# Designing a minibinder against a bacterial YbgC/FadM family acyl-CoA thioesterase

Target sequence: MQIRVYYEDTDTGGIVYHSNYLNFCERARSETFFQKGLSPDMPTGGFVVKKIIANYLKPAKLGDLLDVKSSLKQIKAASFILIQSVYKDDIKLFEAEIILAYINREGHPQKIEDELKEIIVSLFDG

Starting binder, 84 residues: SKDKKEYKRVTKEYFGNNEKISKLALKLFIKYMANHLGIKEKDITDSFLMRAFSAYLKEKIKKGGKRITSKELNKIVDEVAKKQ

## The site

The thioesterase offers a nonpolar patch made of Leu38, Met42, Pro43, Leu116 and Ile119, accompanied by the charged Asp41, Arg105, Glu113, Glu115 and Glu118. The binder's second helix covers the patch with Ile21, Leu24, Leu28, Phe29 and Tyr32, while its lysines pair with the target's glutamates. Binder helix 3 and the following loop reach toward target Asp41 and Arg105.

All structures and binding changes here are computational predictions, unconfirmed by measurement. Each trial edits the current lead, the best design so far.

## Trial 1: Y14R + K20D + A25S

For Y14R + K20D + A25S, the predicted binding verdict is unfavorable. In the starting design, binder Lys20 forms a salt bridge with target Glu118, while binder Tyr14 and Ala25 only graze the site. Aspartate might repel that glutamate, but the variant cannot be placed reliably, so the cause stays open.

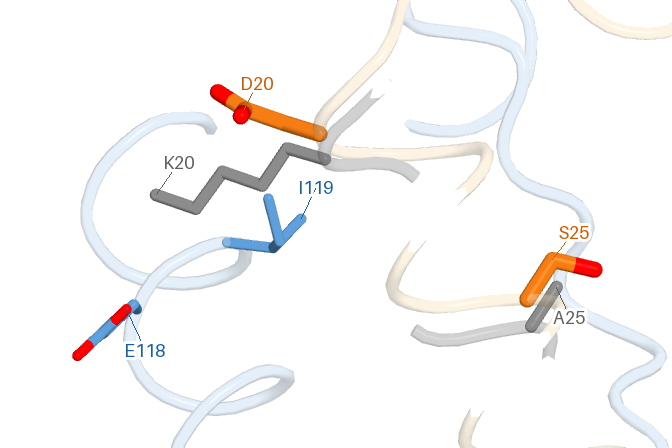
K20D and A25S near target Glu118 and Ile119, with old side chains gray, new ones orange and target residues blue. The close-ups each come from a single predicted structure, whose polar contacts are dashed; the text goes by what most predictions agree on, which may be fewer bonds.

## Trial 2: K27Y + K66E

Carrying K27Y + K66E, the binder is predicted to bind much less readily. Tyrosine cannot reproduce the salt bridge from binder Lys27 to target Glu115, and the new loop glutamate may sit near target Asp41. Losing positive charge against an acidic surface is a plausible cause, though no dependable structure supports it.

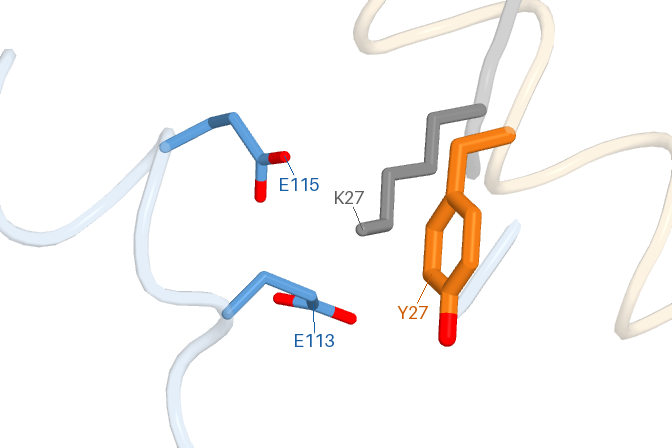
K27Y laid onto the earlier pose, beside target Glu113 and Glu115.

## Trial 3: L24I + F29Y

Computationally, L24I + F29Y binds unfavorably compared with the current lead. Binder Leu24 touches target Leu38, Glu115, Leu116 and Ile119; isoleucine, which branches closer to the backbone, misses both leucines. Binder Tyr29 still meets target Pro43, but binder Leu28 no longer does. Thinner nonpolar packing may explain the loss.

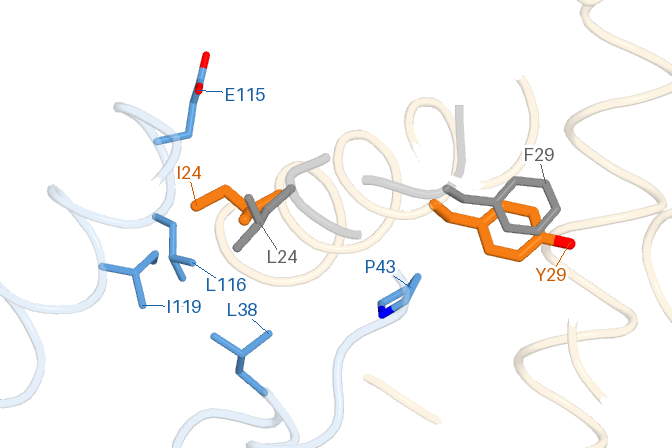
L24I and F29Y with target Leu38, Pro43, Glu115, Leu116 and Ile119.

## Trial 4: K31R + L73F

Under K31R + L73F, predicted affinity goes down sharply. Binder Lys31 rests against target Thr44 and pairs with Glu113, while binder Leu73, in helix 4, skims target Pro43 and Arg105. Both replacements add bulk, but without a trustworthy model of the complex, crowding is only a guess.

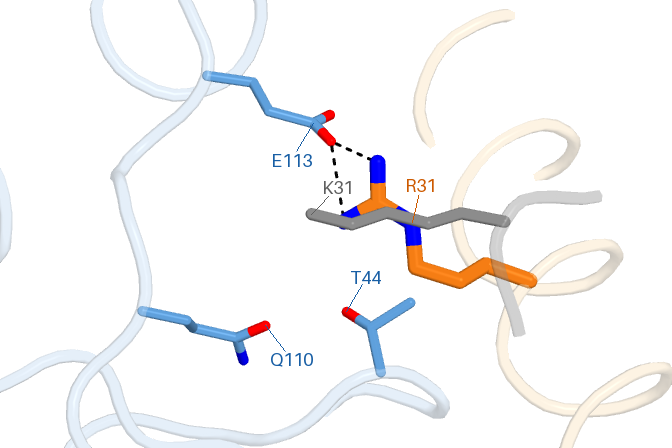
K31R with target Thr44, Gln110 and Glu113.

## Trial 5: I21R + L28T

With I21R + L28T in place, predicted binding falls steeply. Binder Ile21 covers target Leu38 and Ile119, and binder Leu28 spans target Met42, Pro43, Thr44 and Glu113. No convincing arrangement emerges for the variant. A charged residue and a short polar one probably make poor partners for this largely greasy surface.

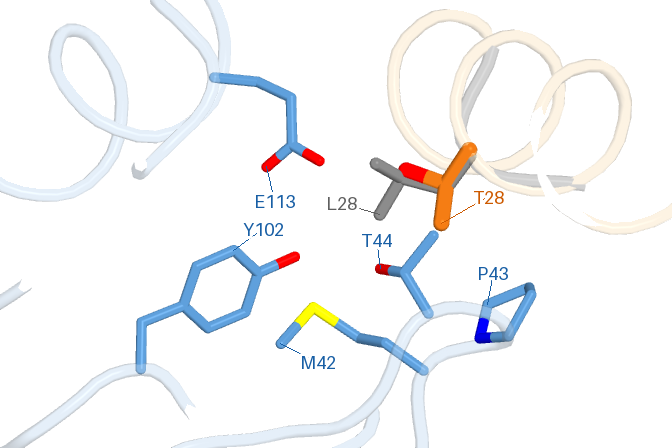
L28T laid onto the earlier pose, near target Met42, Pro43, Thr44 and Glu113.

## Trial 6: A25I + R67K

Set against the current lead, A25I + R67K is predicted to bind better. Binder Ala25 hardly reaches target Pro43, whereas isoleucine contacts Leu38, Met42, Pro43 and Ile119. In the binder's loop, Lys67 stays against target Asp41 without the old arginine's close approach to the like-charged target Arg105.

Fuller packing and less repulsion may both help. The gain comes even though binder Lys20 and Lys27 lose their salt bridges. Both edits are carried forward.

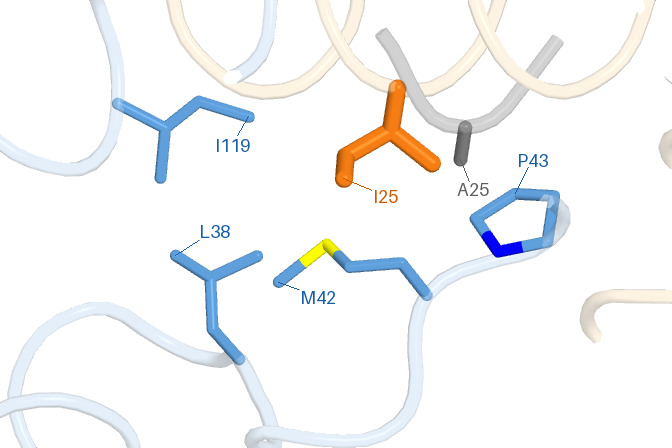
A25I with target Leu38, Met42, Pro43 and Ile119.

## Trial 7: L24F + L28Q

The computed verdict on L24F + L28Q is unfavorable. Binder Phe24 trades target Glu118 for Leu116, and binder Gln28 hydrogen-bonds to target Thr44 and Glu113 but leaves Glu115. Binder Ile25 also loses target Ile119. The new hydrogen bonds may not repay the cost of removing a polar group from water.

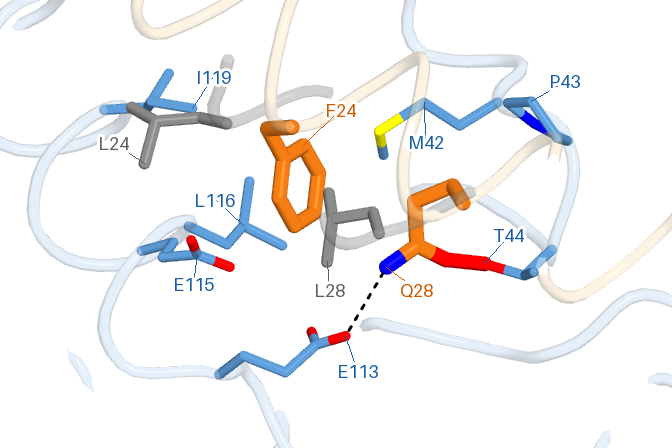
L28Q and L24F among target Thr44, Glu113, Glu115, Leu116 and Ile119.

## Trial 8: L28I + K31Y

Given L28I + K31Y, the binder is expected to engage the target far less readily. In the current lead, binder Leu28 and Lys31 both lie against target Glu113. The edits reshape one and remove the other's charge. Either could matter, and the modelled complex is too uncertain to say which.

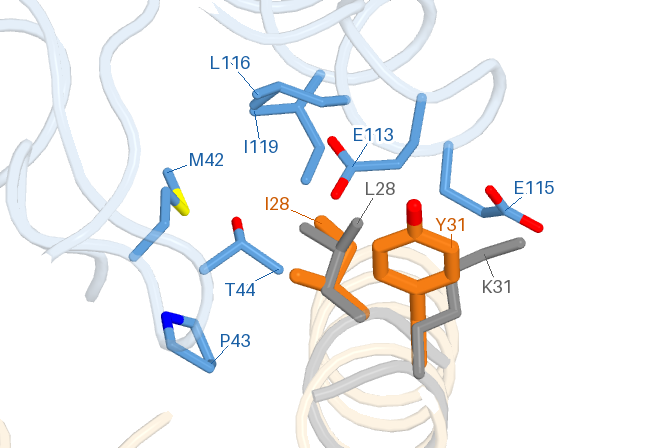
L28I and K31Y near target Pro43, Thr44, Glu113 and Glu115.

## Trial 9: I25N + Y56H + S70L

In the calculation, I25N + Y56H + S70L compares very unfavorably with the current lead. Polar residues replace binder Ile25 on the nonpolar patch and binder Tyr56 on target Pro43. Leucine also lacks the hydroxyl of binder Ser70, which hydrogen-bonds to the backbone of target Arg105. All are plausible costs, but the variant has no reliable placement.

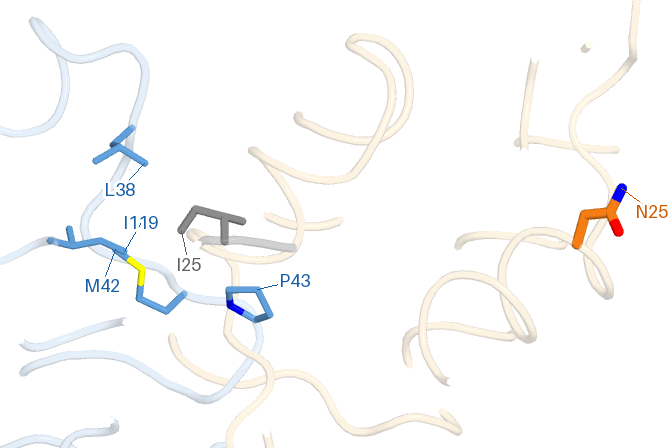
I25N laid onto the earlier pose, with target Leu38, Met42, Pro43 and Ile119.

## Trial 10: L24H + G65T

Under L24H + G65T, modelled affinity drops a long way. Binder His24 lies against target Glu115, Leu116 and Ile119, and binder Thr65 reaches target Phe34, while the hydrogen bond from binder Ser70 disappears. A polar ring may suit the target's aliphatic side chains less well than leucine does.

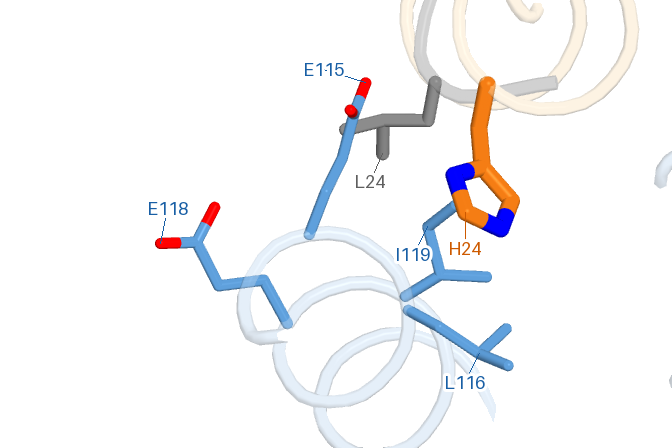
L24H with target Glu115, Leu116, Glu118 and Ile119.

## Trial 11: K60R + T69Q

With K60R + T69Q in place, predicted binding rises. In binder helix 3, Arg60 keeps the salt bridge to target Asp41 but gives up lysine's hydrogen bonds to Ser39 and the Asp41 backbone. Binder Gln69, like the threonine before it, only brushes target Arg105. These contacts do not explain the gain. Both edits join the current lead.

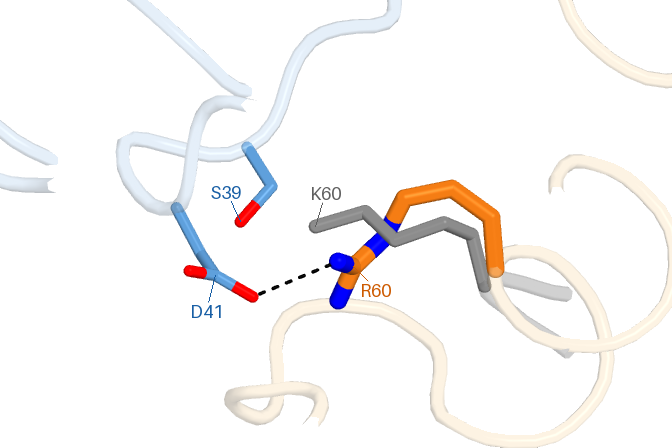
K60R with target Ser39 and Asp41.

## Trial 12: I25Y + F29I

Weighed against the current lead, I25Y + F29I is predicted to bind far worse. Binder Tyr25 keeps target Leu38 but loses Met42, Pro43 and Ile119. The binder shifts, and although its Ile29 still meets target Pro43, its Tyr32 and Tyr56 shed contacts. The two changes in shape may together unseat helix 2.

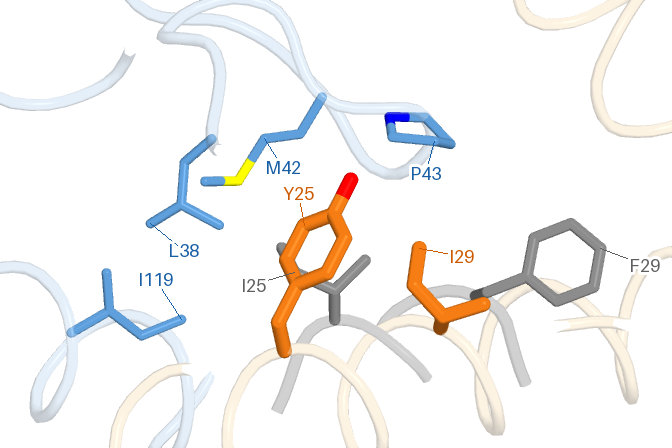
I25Y and F29I with target Leu38, Met42, Pro43 and Ile119.

## Trial 13: Y14L + L24Y + Y32F

For Y14L + L24Y + Y32F, the predicted verdict is strongly unfavorable. Binder Leu14 settles against target Gly37, binder Tyr24 swaps target Glu118 for Leu116, and binder Phe32 loses target Thr44. The binder's Ile25, Lys27 and Leu28 also lose contacts, suggesting disturbed packing that its restored Lys20 salt bridge cannot offset.

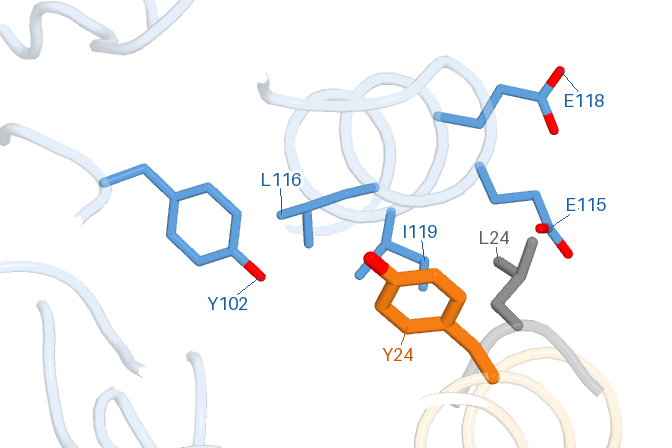
L24Y with target Glu115, Leu116, Glu118 and Ile119.

## Trial 14: Y14A + L49A + G65K

Carrying Y14A + L49A + G65K, the binder is predicted to bind more readily. Binder position 65 exchanges a backbone hydrogen bond to target Ser39 for contact with Phe34, whose ring may suit lysine's long hydrocarbon stem. Binder Ala14 is marginal to the interface, and position 49 makes no lasting contact before or after.

Elsewhere, binder Phe15, Leu28 and Arg60 gain target Gly37, Leu116 and Ser39 respectively, while binder Ile25 and Leu28 leave target Pro43. No single edit can take the credit, and all three are kept.

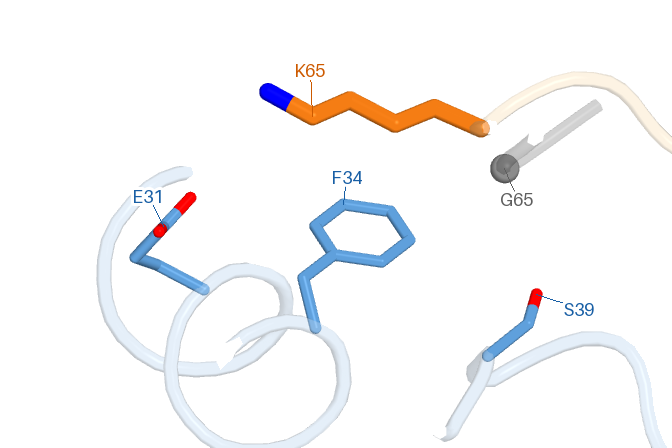
G65K with target Glu31, Phe34 and Ser39.

## Trial 15: K20R + L28F + L73M

Computationally, K20R + L28F + L73M binds much less favorably than the current lead. Binder Arg20 pairs with target Glu118, and binder Phe28 spreads onto target Met42, Pro43 and Thr44. However, binder Met73 misses target Arg105, and the binder's Leu24, Ile25 and Lys27 lose contacts. The ring may gain ground at its neighbors' expense.

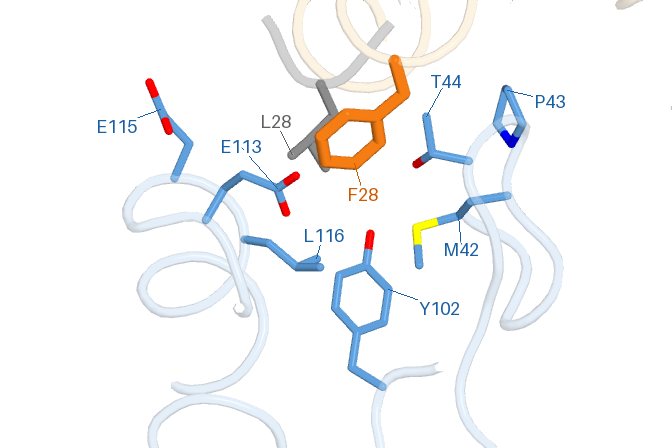
L28F among target Met42, Pro43, Thr44, Glu113 and Leu116.

## Trial 16: V10I + I25Y + S70G

Under V10I + I25Y + S70G, expected affinity goes down. Binder Tyr25 reaches target Pro43 instead of Ile119, and binder Gly70 and Leu73 lose their packing against target Arg105. Binder position 10 stays out of steady contact. Tyrosine again misses target Ile119, hinting that isoleucine fits this spot better.

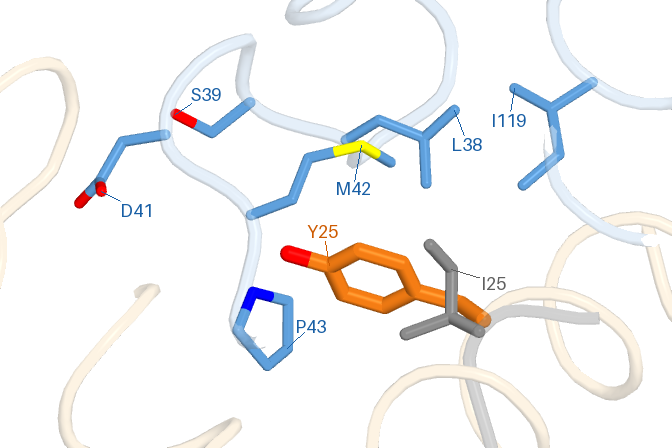
I25Y with target Leu38, Met42, Pro43 and Ile119.

## Trial 17: F29M + K65M + I68L

With F29M + K65M + I68L in place, computed binding falls sharply. Binder Met29 retains target Pro43, but binder Met65 leaves target Phe34. Binder Leu68 touches target Pro43 and lacks isoleucine's backbone hydrogen bonds to Asp41 and Arg105. The loop appears to lose its anchoring, a reminder that side-chain edits can alter backbone contacts.

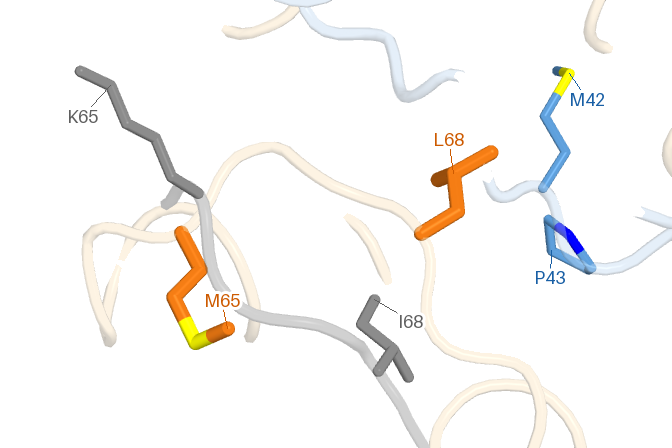
I68L and K65M with target Met42 and Pro43, the old binder laid onto the new pose.

## Trial 18: A14V + L24F

Compared with the current lead, A14V + L24F is predicted to bind worse. Binder Val14 meets target Gly37, and binder Phe24 adds target Glu113 and Leu116 while leaving Glu118. As in trial 13, binder Ile25, Lys27 and Leu28 lose contacts, so a ring here may displace its neighbors.

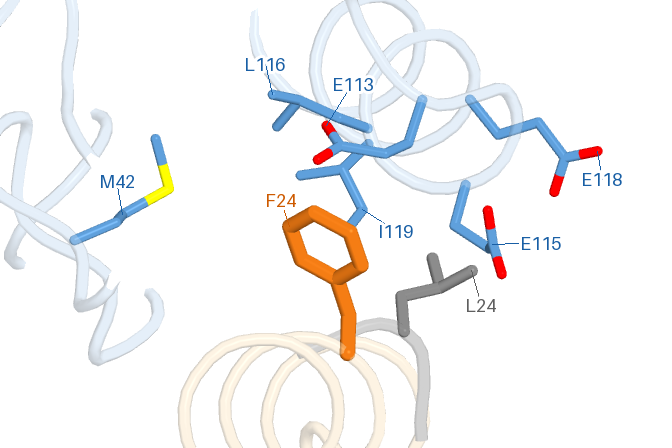
L24F with target Glu113, Glu115, Leu116, Glu118 and Ile119.

## Trial 19: Y56F + L73Y

The modelled verdict on Y56F + L73Y is strongly unfavorable. Binder Phe56 keeps target Pro43, and binder Tyr73 keeps target Pro43 and Arg105 while adding a hydrogen bond to the latter. The contacts do not account for the loss.

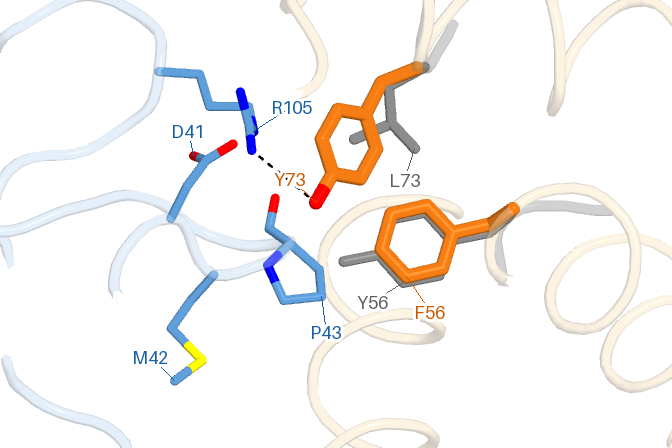
L73Y and Y56F with target Asp41, Met42, Pro43 and Arg105.

## The final design

The best design is that of trial 14, carrying Y14A + A25I + L49A + K60R + G65K + R67K + T69Q. It is predicted to bind far better than the start, and its interface is modelled with confidence.

Final sequence: SKDKKEYKRVTKEAFGNNEKISKLILKLFIKYMANHLGIKEKDITDSFAMRAFSAYLKERIKKGKKKIQSKELNKIVDEVAKKQ

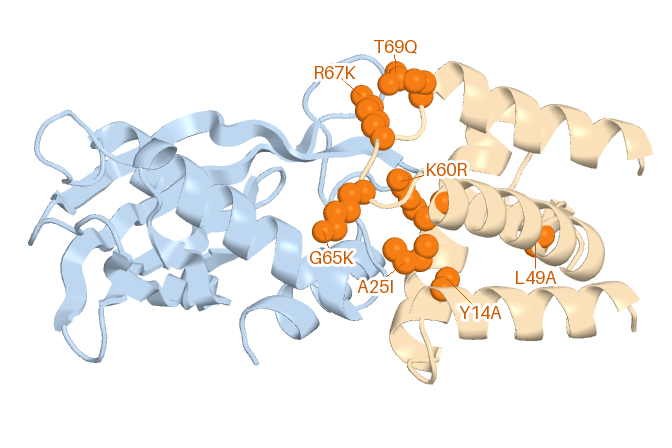
The final complex, with the target pale blue, the binder pale orange and side chains that differ from the start as orange spheres.

## What this target wants

The predictions favor an aliphatic core on binder helix 2, with Ile21, Leu24, Ile25 and Leu28 covering target Leu38, Met42, Leu116 and Ile119. Binder Phe29, Tyr32, Tyr56 and Leu73 gather around target Pro43, and binder Lys27 and Lys31 bring positive charge to target Glu115 and Glu113. Further along, the favored binder places Arg60 and Lys67 at target Asp41 and Lys65 at target Phe34, with its Ile68 backbone bonded to target Asp41 and Arg105.

Because the edits come in groups, rules for single positions are inferences. Still, the predictions disfavor every variant with an aromatic or polar residue at binder position 24, 25 or 28, and even those with isoleucine at 24 or 28. The same holds for all variants that replace binder Phe29, Lys31, Tyr56 or Leu73. Avoid disturbing this fit for an extra salt bridge or hydrogen bond, since several variants gain one and are still predicted to bind worse.